Editing a minibinder against a STAS/SEC14 domain-containing protein

The target was a STAS/SEC14 domain-containing protein from Sphingobium phenoxybenzoativorans, represented by this sequence: MISRDYSDEDGIILVTATGAWNEHDVDQHYEALRLEIAARRETGLPILLLSDVTQAKRQAPAVERRTMWQIEQTFAPGDRLAVLVTDADDKAHVRGLLGKADMAAFSSKIAAQMWLLYEGLEAPR

The starting design was a 65-residue minibinder: MDEEEVEEILKFLGDEVDDEIREAIKNVDLSEFFKLFRAFKKEDPDEDDLETVKRIIVKYIKRLA

Folding the sequences together gives this model.
């Protein structure tokens, strides 16, 4: 099951994924997410997203590949994606999937929040 | 920020602290940041997340000074 929460006071989109899901679930999630992102693009601020997968099972490779494709279609330069995991093995696995400097994995929710909020506070050069 | 809060951040940064940071931190208001910092320390974070947070704090202090 994949859910979205848009109510965060600091503007972080919270995604929570639990258990297992299929490629259709991934597609439906990103269709909904892109609508919210499109509305937020009008502000000119980057998208900050925390994906909490601490209650999720390791997904099948096809589902992971579909997710990476959707991420590439959804996020723009300057956006930050933090993935919250439970242990070092999942952290390493997710890092291998993400492979990008604007996407990172954490086991501490507060570290993820700090990274999302403060990593790019410098004024544009 | 009061002196105790400043010292707590400097102690956390450890080897990352240089003369630039000691001077800069006097002139930066980290009150909002300090709330997150305290909550982070209570989580007993792993070394990897610790290193990331140290880097963020150093970067933030130096850029605001």
């Amino acid at each position: 099951m994949i859910s979205r929460d848009y109510s965060d006071e600091d503007g972080i989109i919270l995604v929570t994924a639990t258990g297992a899901w299929n490629e259709h679930d991934v597609d439906q999630h990103y269709e909904a997410l892109r609508l919210e992102i499109a509305a937020r693009r009008e502000t000119g601020l980057p998208i900050l997203l925390l994906s909490d997968v601490t209650q999720a099972k390791r997904q099948a490779p096809a589902v992971e590949r579909r997710t990476m494709w959707q991420i590439e279609q959804t996020f723009a330069p300057g956006d930050r994606l933090a993935v919250l995991v439970t242990d070092a093995d999942d952290k390493a696995h997710v890092r291998g999937l993400l492979g990008k400097a604007d996407m990172a994995a954490f086991s501490s929710k507060i570290a993820a929040q700090m990274w999302l909020l403060y990593e790019g506070l410098e004024a544009p050069r | 920020m009061d002196e105790e809060e400043v010292e707590e951040i400097l102690k956390f940064l450890g080897d990352e602290v240089d003369d630039e940071i000691r001077e800069a931190i006097k002139n930066v208001d980290l009150s909002e940041f300090f709330k997150l910092f305290r909550a982070f320390k209570k989580e007993d974070p792993d070394e990897d997340d610790l290193e990331t947070v140290k880097r963020i704090i150093v970067k933030y202090i130096k850029r605001l000074a």

The site centered on a target helix bearing Ile110, Ala111, Met114, Trp115 and Tyr118, against which the binder laid its third and fourth helices. On one side of this largely hydrophobic patch were the target's Phe106, Ser107 and Ser108, along with the positively charged Lys91 and Arg95; on the other was Glu119. Every structure described here, like every gain, loss or lack of change, was computed rather than measured.

The first round applied Asp49Asn/Tyr60Val to the starting design. In the binder's fourth helix, Asp49 had formed a salt bridge with target Lys91 and hydrogen bonds with Ser107 and Ser108, while Tyr60 had rested against target Tyr118. Computed binding went down sharply, and the variant could not be placed reliably on the target. Loss of the charge, the aromatic ring or both may have been responsible.

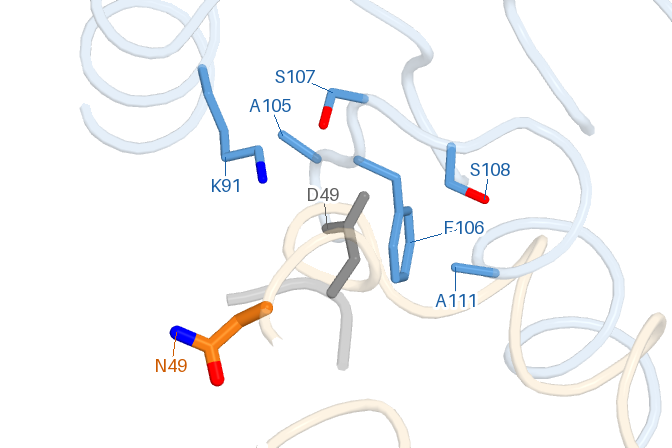
Asp49Asn laid onto the earlier design's pose, with the old side chain gray, the new one orange and target residues, including Lys91, Ser107 and Ser108, blue. The close-ups each come from a single predicted structure, whose polar contacts are dashed; the text counts only contacts that most of the models share.

Next came Thr52Ile, at a fourth-helix position that touched target Phe106. Predicted affinity stayed about the same, and the starting design remained the current lead. Isoleucine met the same ring and found no new partner, which suggested that extra hydrophobic surface had little to offer there.

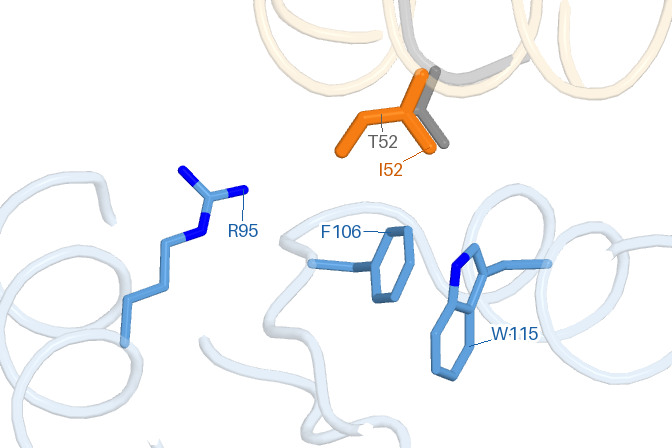
Thr52Ile with target Arg95, Phe106 and Trp115.

Asp48Glu/Asp49Met changed neighboring acids in the fourth helix. Asp48 had paired with target Lys91 and Arg95, and Asp49 had engaged Lys91 and the serines. The combination was favored by the calculation and became the current lead. Glu48 kept the salt bridges and also lay against Lys91, while Met49 replaced the aspartate's polar bonds with packing against target Phe106, Ser107 and Ser108. Binder Asp46 lost its links to Lys91 and Ser107. Glutamate's longer reach may have suited the basic pair, or methionine may have spared the cost of burying a charge, but neither edit could be credited alone.

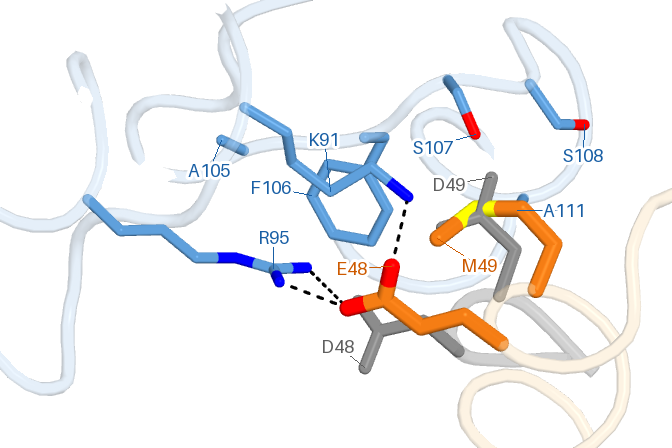
Asp48Glu/Asp49Met with target Lys91, Arg95, Phe106, Ser107 and Ser108.

Phe33Met/Met49Asp replaced a third-helix ring that contacted target Met114 and Tyr118, and returned aspartate to the position beside target Phe106 and the serines. The modelled interaction got much weaker, with no dependable binding arrangement, and the pair was dropped. There were no new contacts from which to explain the loss.

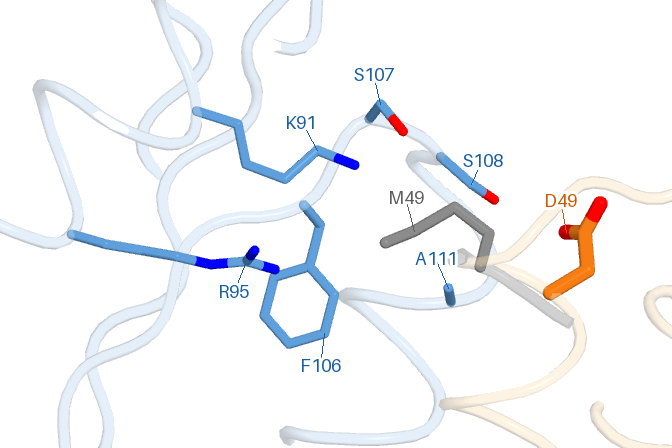
Met49Asp laid onto the earlier design's pose, near target Lys91, Phe106, Ser107 and Ser108.

In Met49Trp/Lys59His, the same methionine was exchanged together with Lys59, a fourth-helix residue that formed a salt bridge with target Glu119. Predicted affinity fell steeply, and no trustworthy complex emerged. Tryptophan may have been too bulky beside the serine loop, and histidine, shorter and mostly uncharged, was probably a poor partner for the glutamate.

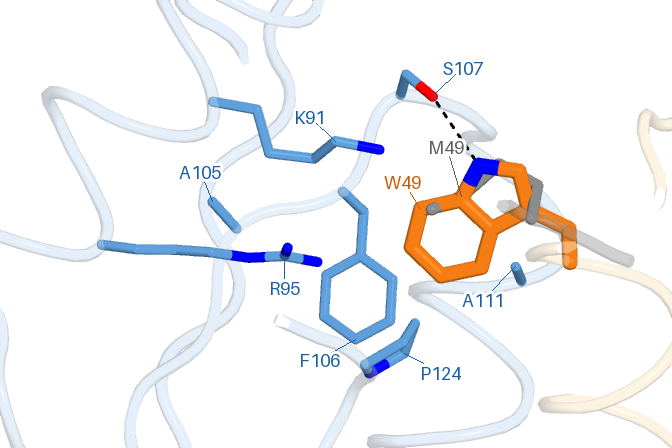
Met49Trp with target Lys91, Arg95, Phe106 and Ser107.

The following round tried Phe40Leu/Thr52Ser. Phe40, in the third helix, had covered target Ile110, Ala111 and Met114, whereas Thr52 by now only grazed Phe106. The pair was predicted to be severely damaging and left the binder's placement uncertain. Shrinking the well-packed phenylalanine seemed the likelier cause, although the serine could not be cleared.

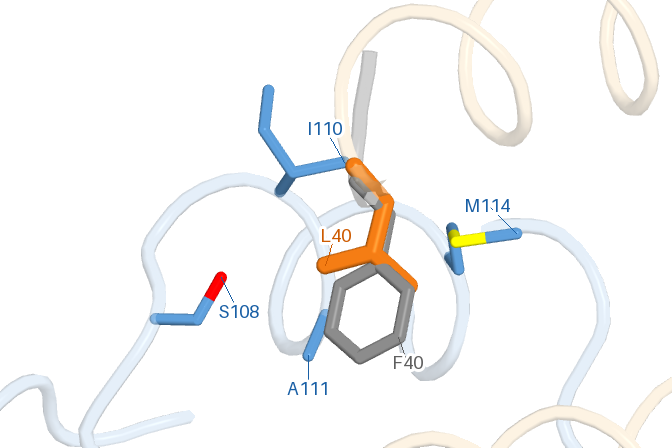
Phe40Leu with target Ser108, Ile110, Ala111 and Met114.

Met49Asp/Leu50Glu altered the methionine lying on target Phe106 and the serines, plus a neighbor with no lasting target contact. Computed binding was essentially unchanged, so the current lead kept Met49 and Leu50. Asp49 recovered its salt bridge to Lys91 and its hydrogen bonds to the serines, binder Asp46 regained its contacts, and binder Lys59 added a hydrogen bond to the backbone of target Glu119. A polar network and methionine packing thus appeared to be comparable ways of meeting this edge of the site, at least with Glu50 accompanying the aspartate.

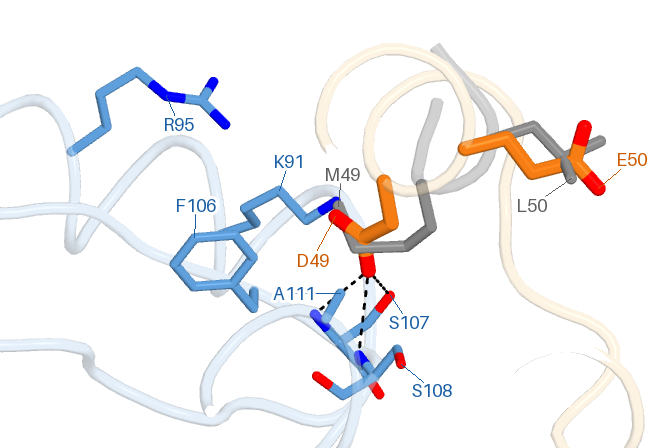
Met49Asp/Leu50Glu with target Lys91, Phe106, Ser107 and Ser108.

Met49Arg/Val53Ala combined another replacement beside the serine loop with an edit one turn along the helix, where Val53 sat against target Ala111 and Met114. The calculation strongly disfavored it and gave no convincing pose. Arginine would have brought positive charge close to target Lys91, and alanine could have left a gap in the hydrophobic contact; either might have sufficed.

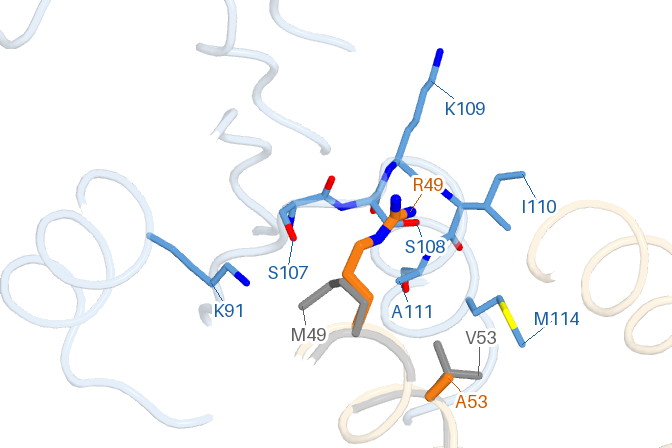
Met49Arg/Val53Ala laid onto the earlier design's pose, near target Lys91, Ser108, Ala111 and Met114.

Tyr60Trp, made alone, enlarged the binder ring that leaned on target Tyr118. Predicted affinity fell, and tyrosine was retained. The tryptophan still touched Tyr118 and also reached target Pro124, so the contacts did not explain the decline.

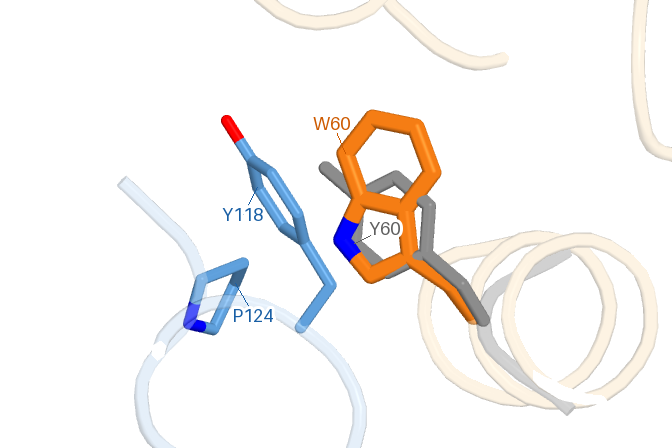
Tyr60Trp with target Tyr118 and Pro124.

Phe40Tyr added a hydroxyl to the binder ring covering target Ile110, Ala111 and Met114. Computed binding went far down, and the model no longer settled on a credible complex. The ring probably occupied a snug, nonpolar space where a hydroxyl would clash or be stripped of water without gaining a hydrogen-bond partner.

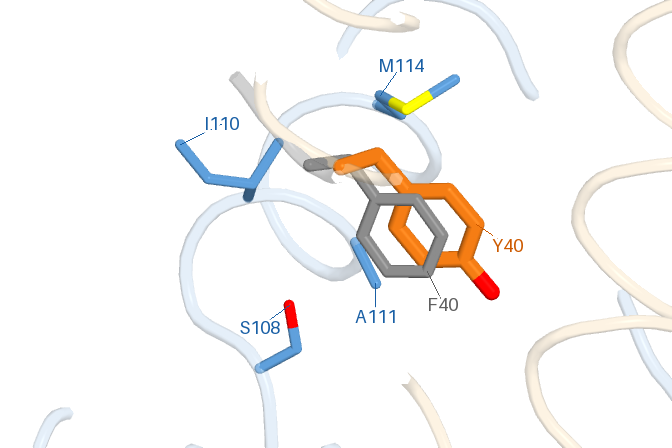
Phe40Tyr with target Ser108, Ile110, Ala111 and Met114.

Leu36Phe/Met49Phe put rings in place of the third-helix leucine touching target Ile110 and Met114 and the methionine touching Phe106 and the serines. The modelled interaction became far weaker, with no reliable geometry to inspect. Together with the earlier tryptophan variant, this hinted that rigid rings fitted poorly at position 49, though both had come with a second edit.

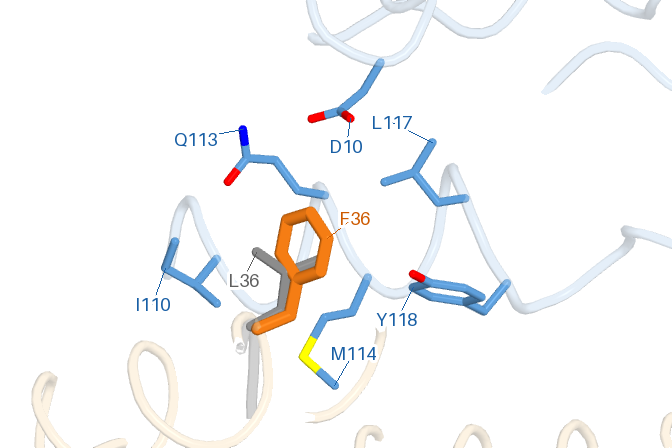
Leu36Phe with target Ile110, Gln113, Met114 and Leu117.

Phe33Met was then made by itself, at the third-helix position facing target Met114 and Tyr118. Predicted affinity rose, and this variant became the current lead. Met33 kept both partners, and its backbone formed a hydrogen bond with Tyr118. In the neighboring binder helix, Ile56 gained contact with target Tyr118 and Ile57 with Met114. The flexible side chain may have let both helices settle more closely. The earlier loss with Phe33Met/Met49Asp therefore seemed to depend on the aspartate or on the combination.

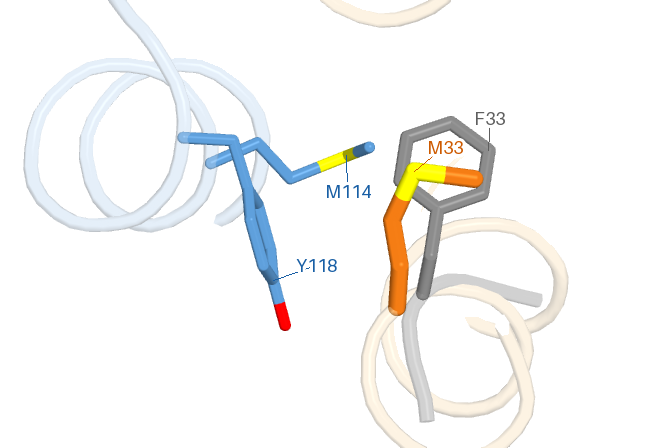
Phe33Met with target Met114 and Tyr118.

Val53Leu lengthened the fourth-helix side chain nestled against target Ala111 and Met114. It was predicted to be highly damaging, and the binder had no well-defined place on the target. The helices probably approached too closely there to admit a longer, differently branched residue.

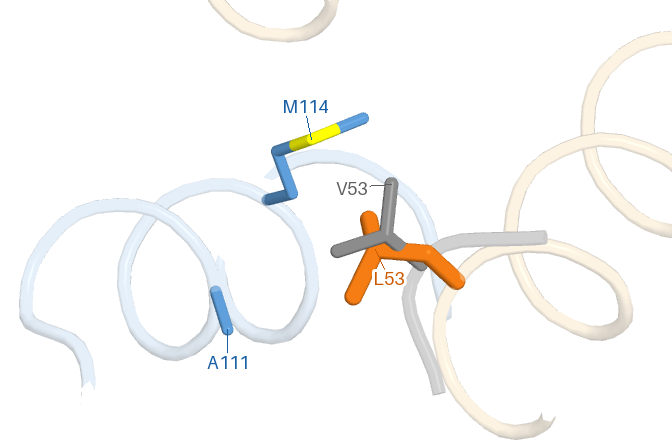
Val53Leu with target Ala111 and Met114.

Glu48Gln removed the charge from the binder residue that bridged target Lys91 and Arg95. Computed binding went down. Glutamine made only a hydrogen bond to Lys91, while binder Met49 lost touch with target Phe106 and binder Ile56 with Tyr118. Because glutamine and glutamate are nearly the same size, the result pointed to the negative charge as the useful feature.

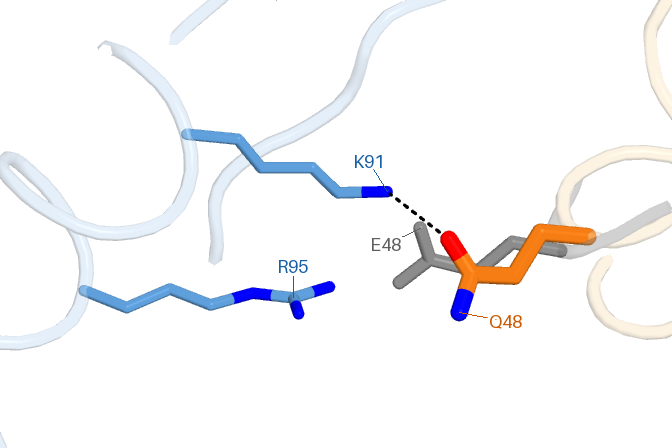
Glu48Gln with target Lys91 and Arg95.

Arg63Gly removed a side chain from the loop at the binder's C-terminal end. The arginine had lain against Gly120 and Glu122 in the target's tail and hydrogen-bonded to the backbone of Gly120 and Leu121. The edit was predicted to be advantageous and was carried into the current lead. Gly63 itself merely brushed Glu122, but binder Val28 now met target Ala123, binder Asp29 made a backbone-to-backbone hydrogen bond with Pro124, and binder Ala39 reached Ile110. Binder Ile56 lost its contact with Met114. Removing the bulky arginine, or loosening the backbone, may have allowed the tail to lie along the binder.

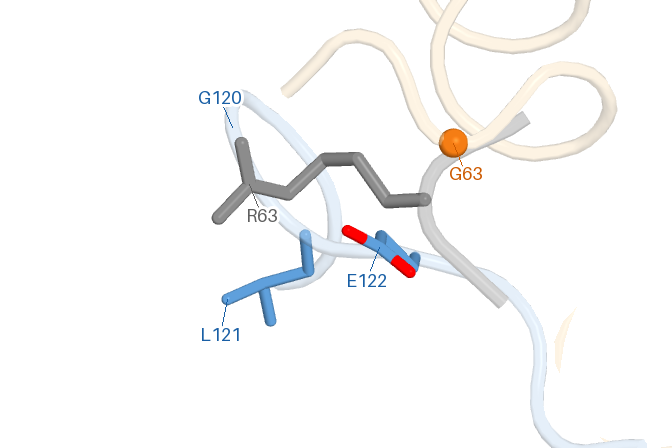
Arg63Gly with target Gly120, Leu121 and Glu122.

Tyr60Trp was tried again in this setting, where the binder's tyrosine touched target Leu121, Glu122 and Ala123 as well as Tyr118, and shared a backbone hydrogen bond with Ala123. Predicted affinity fell a long way. Tryptophan kept only Tyr118, and binder Val28 and Asp29 lost their hold on the tail. The larger ring apparently displaced that segment, which could explain why the same edit cost more than before.

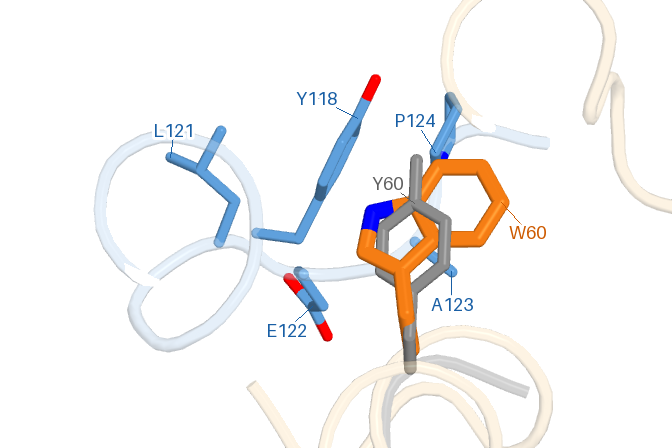
Tyr60Trp with target Tyr118, Leu121, Glu122, Ala123 and Pro124.

Leu36Tyr changed the third-helix leucine resting on target Ile110 and Met114. It was predicted to be tolerated, with no clear gain, and the current lead kept leucine. Tyrosine preserved those contacts, extended to target Gln113 and Leu117, and hydrogen-bonded to Asp10, while the backbone of binder Glu32 bonded to target Tyr118. There was evidently room for a ring, which cast more suspicion on position 49 in Leu36Phe/Met49Phe. Why the added contacts brought no benefit was unclear.

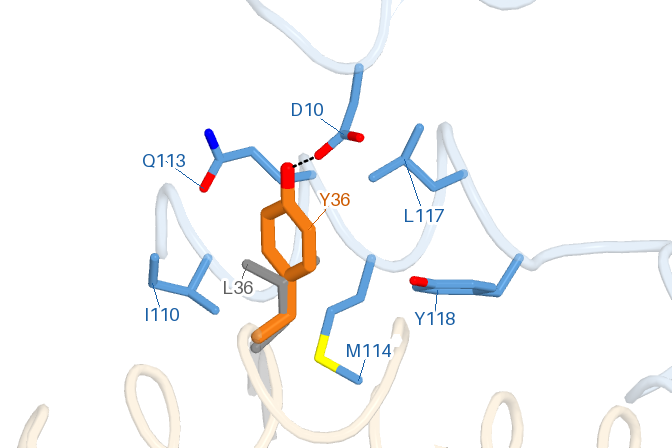
Leu36Tyr with target Asp10, Ile110, Gln113, Met114 and Leu117.

Met49Asp/Tyr60Trp replaced both the methionine beside target Phe106 and the serines and the tyrosine lying against target Tyr118 and the tail. The modelled interaction got weaker, and the pair was not kept. Asp49 again bonded to Lys91 and the serines, and binder Asp46 paired with Lys91. Trp60 touched Tyr118 and Glu122 and hydrogen-bonded to the Tyr118 backbone, but binder Val28 and Asp29 again parted from the tail. That loss was a plausible cause, although the decline was milder than with Tyr60Trp alone.

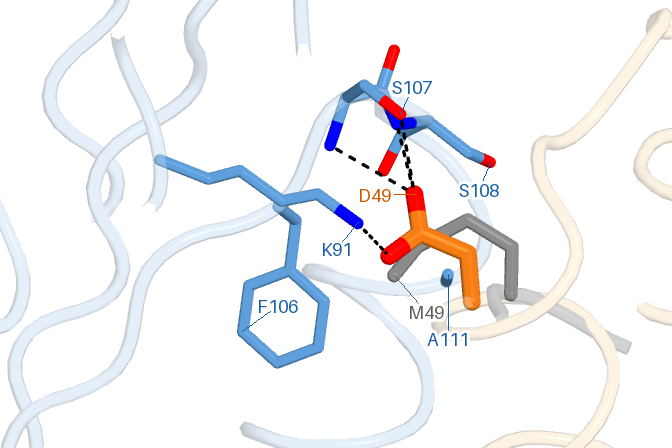
Met49Asp with target Lys91, Phe106, Ser107, Ser108 and Ala111.

The best design overall carried Phe33Met/Asp48Glu/Asp49Met/Arg63Gly. Its predicted affinity was far above that of the starting design, and its interface was modelled with confidence. Its sequence was: MDEEEVEEILKFLGDEVDDEIREAIKNVDLSEMFKLFRAFKKEDPDEEMLETVKRIIVKYIKGLA

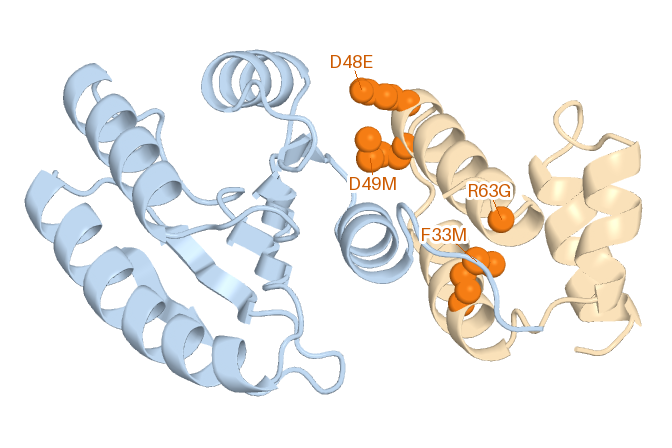
The whole final complex, with the target pale blue, the binder pale orange and the side chains that differ from the start as orange spheres.

Taken together, the predictions favored a binder that covered the target's Ile110, Ala111, Met114 and Tyr118 with closely fitted nonpolar side chains: phenylalanine at binder position 40, valine at 53 and flexible methionine at 33, supported by Ile56 and Ile57. Even an added hydroxyl at 40 or an added carbon at 53 was strongly disfavored. Positions 36 and 52 were more forgiving, accepting tyrosine and isoleucine respectively without a computed gain.

At the edges of that patch, the predictions favored a negative charge at binder position 48, facing target Lys91 and Arg95, and methionine at 49. Aspartate was a workable alternative at 49 in some combinations, whereas asparagine, arginine and aromatic rings appeared there only in strongly disfavored pairs. Toward the target's tail, they favored tyrosine over tryptophan at 60 and glycine over arginine at 63, a combination in which the tail was modelled lying against the binder's Val28 and Asp29.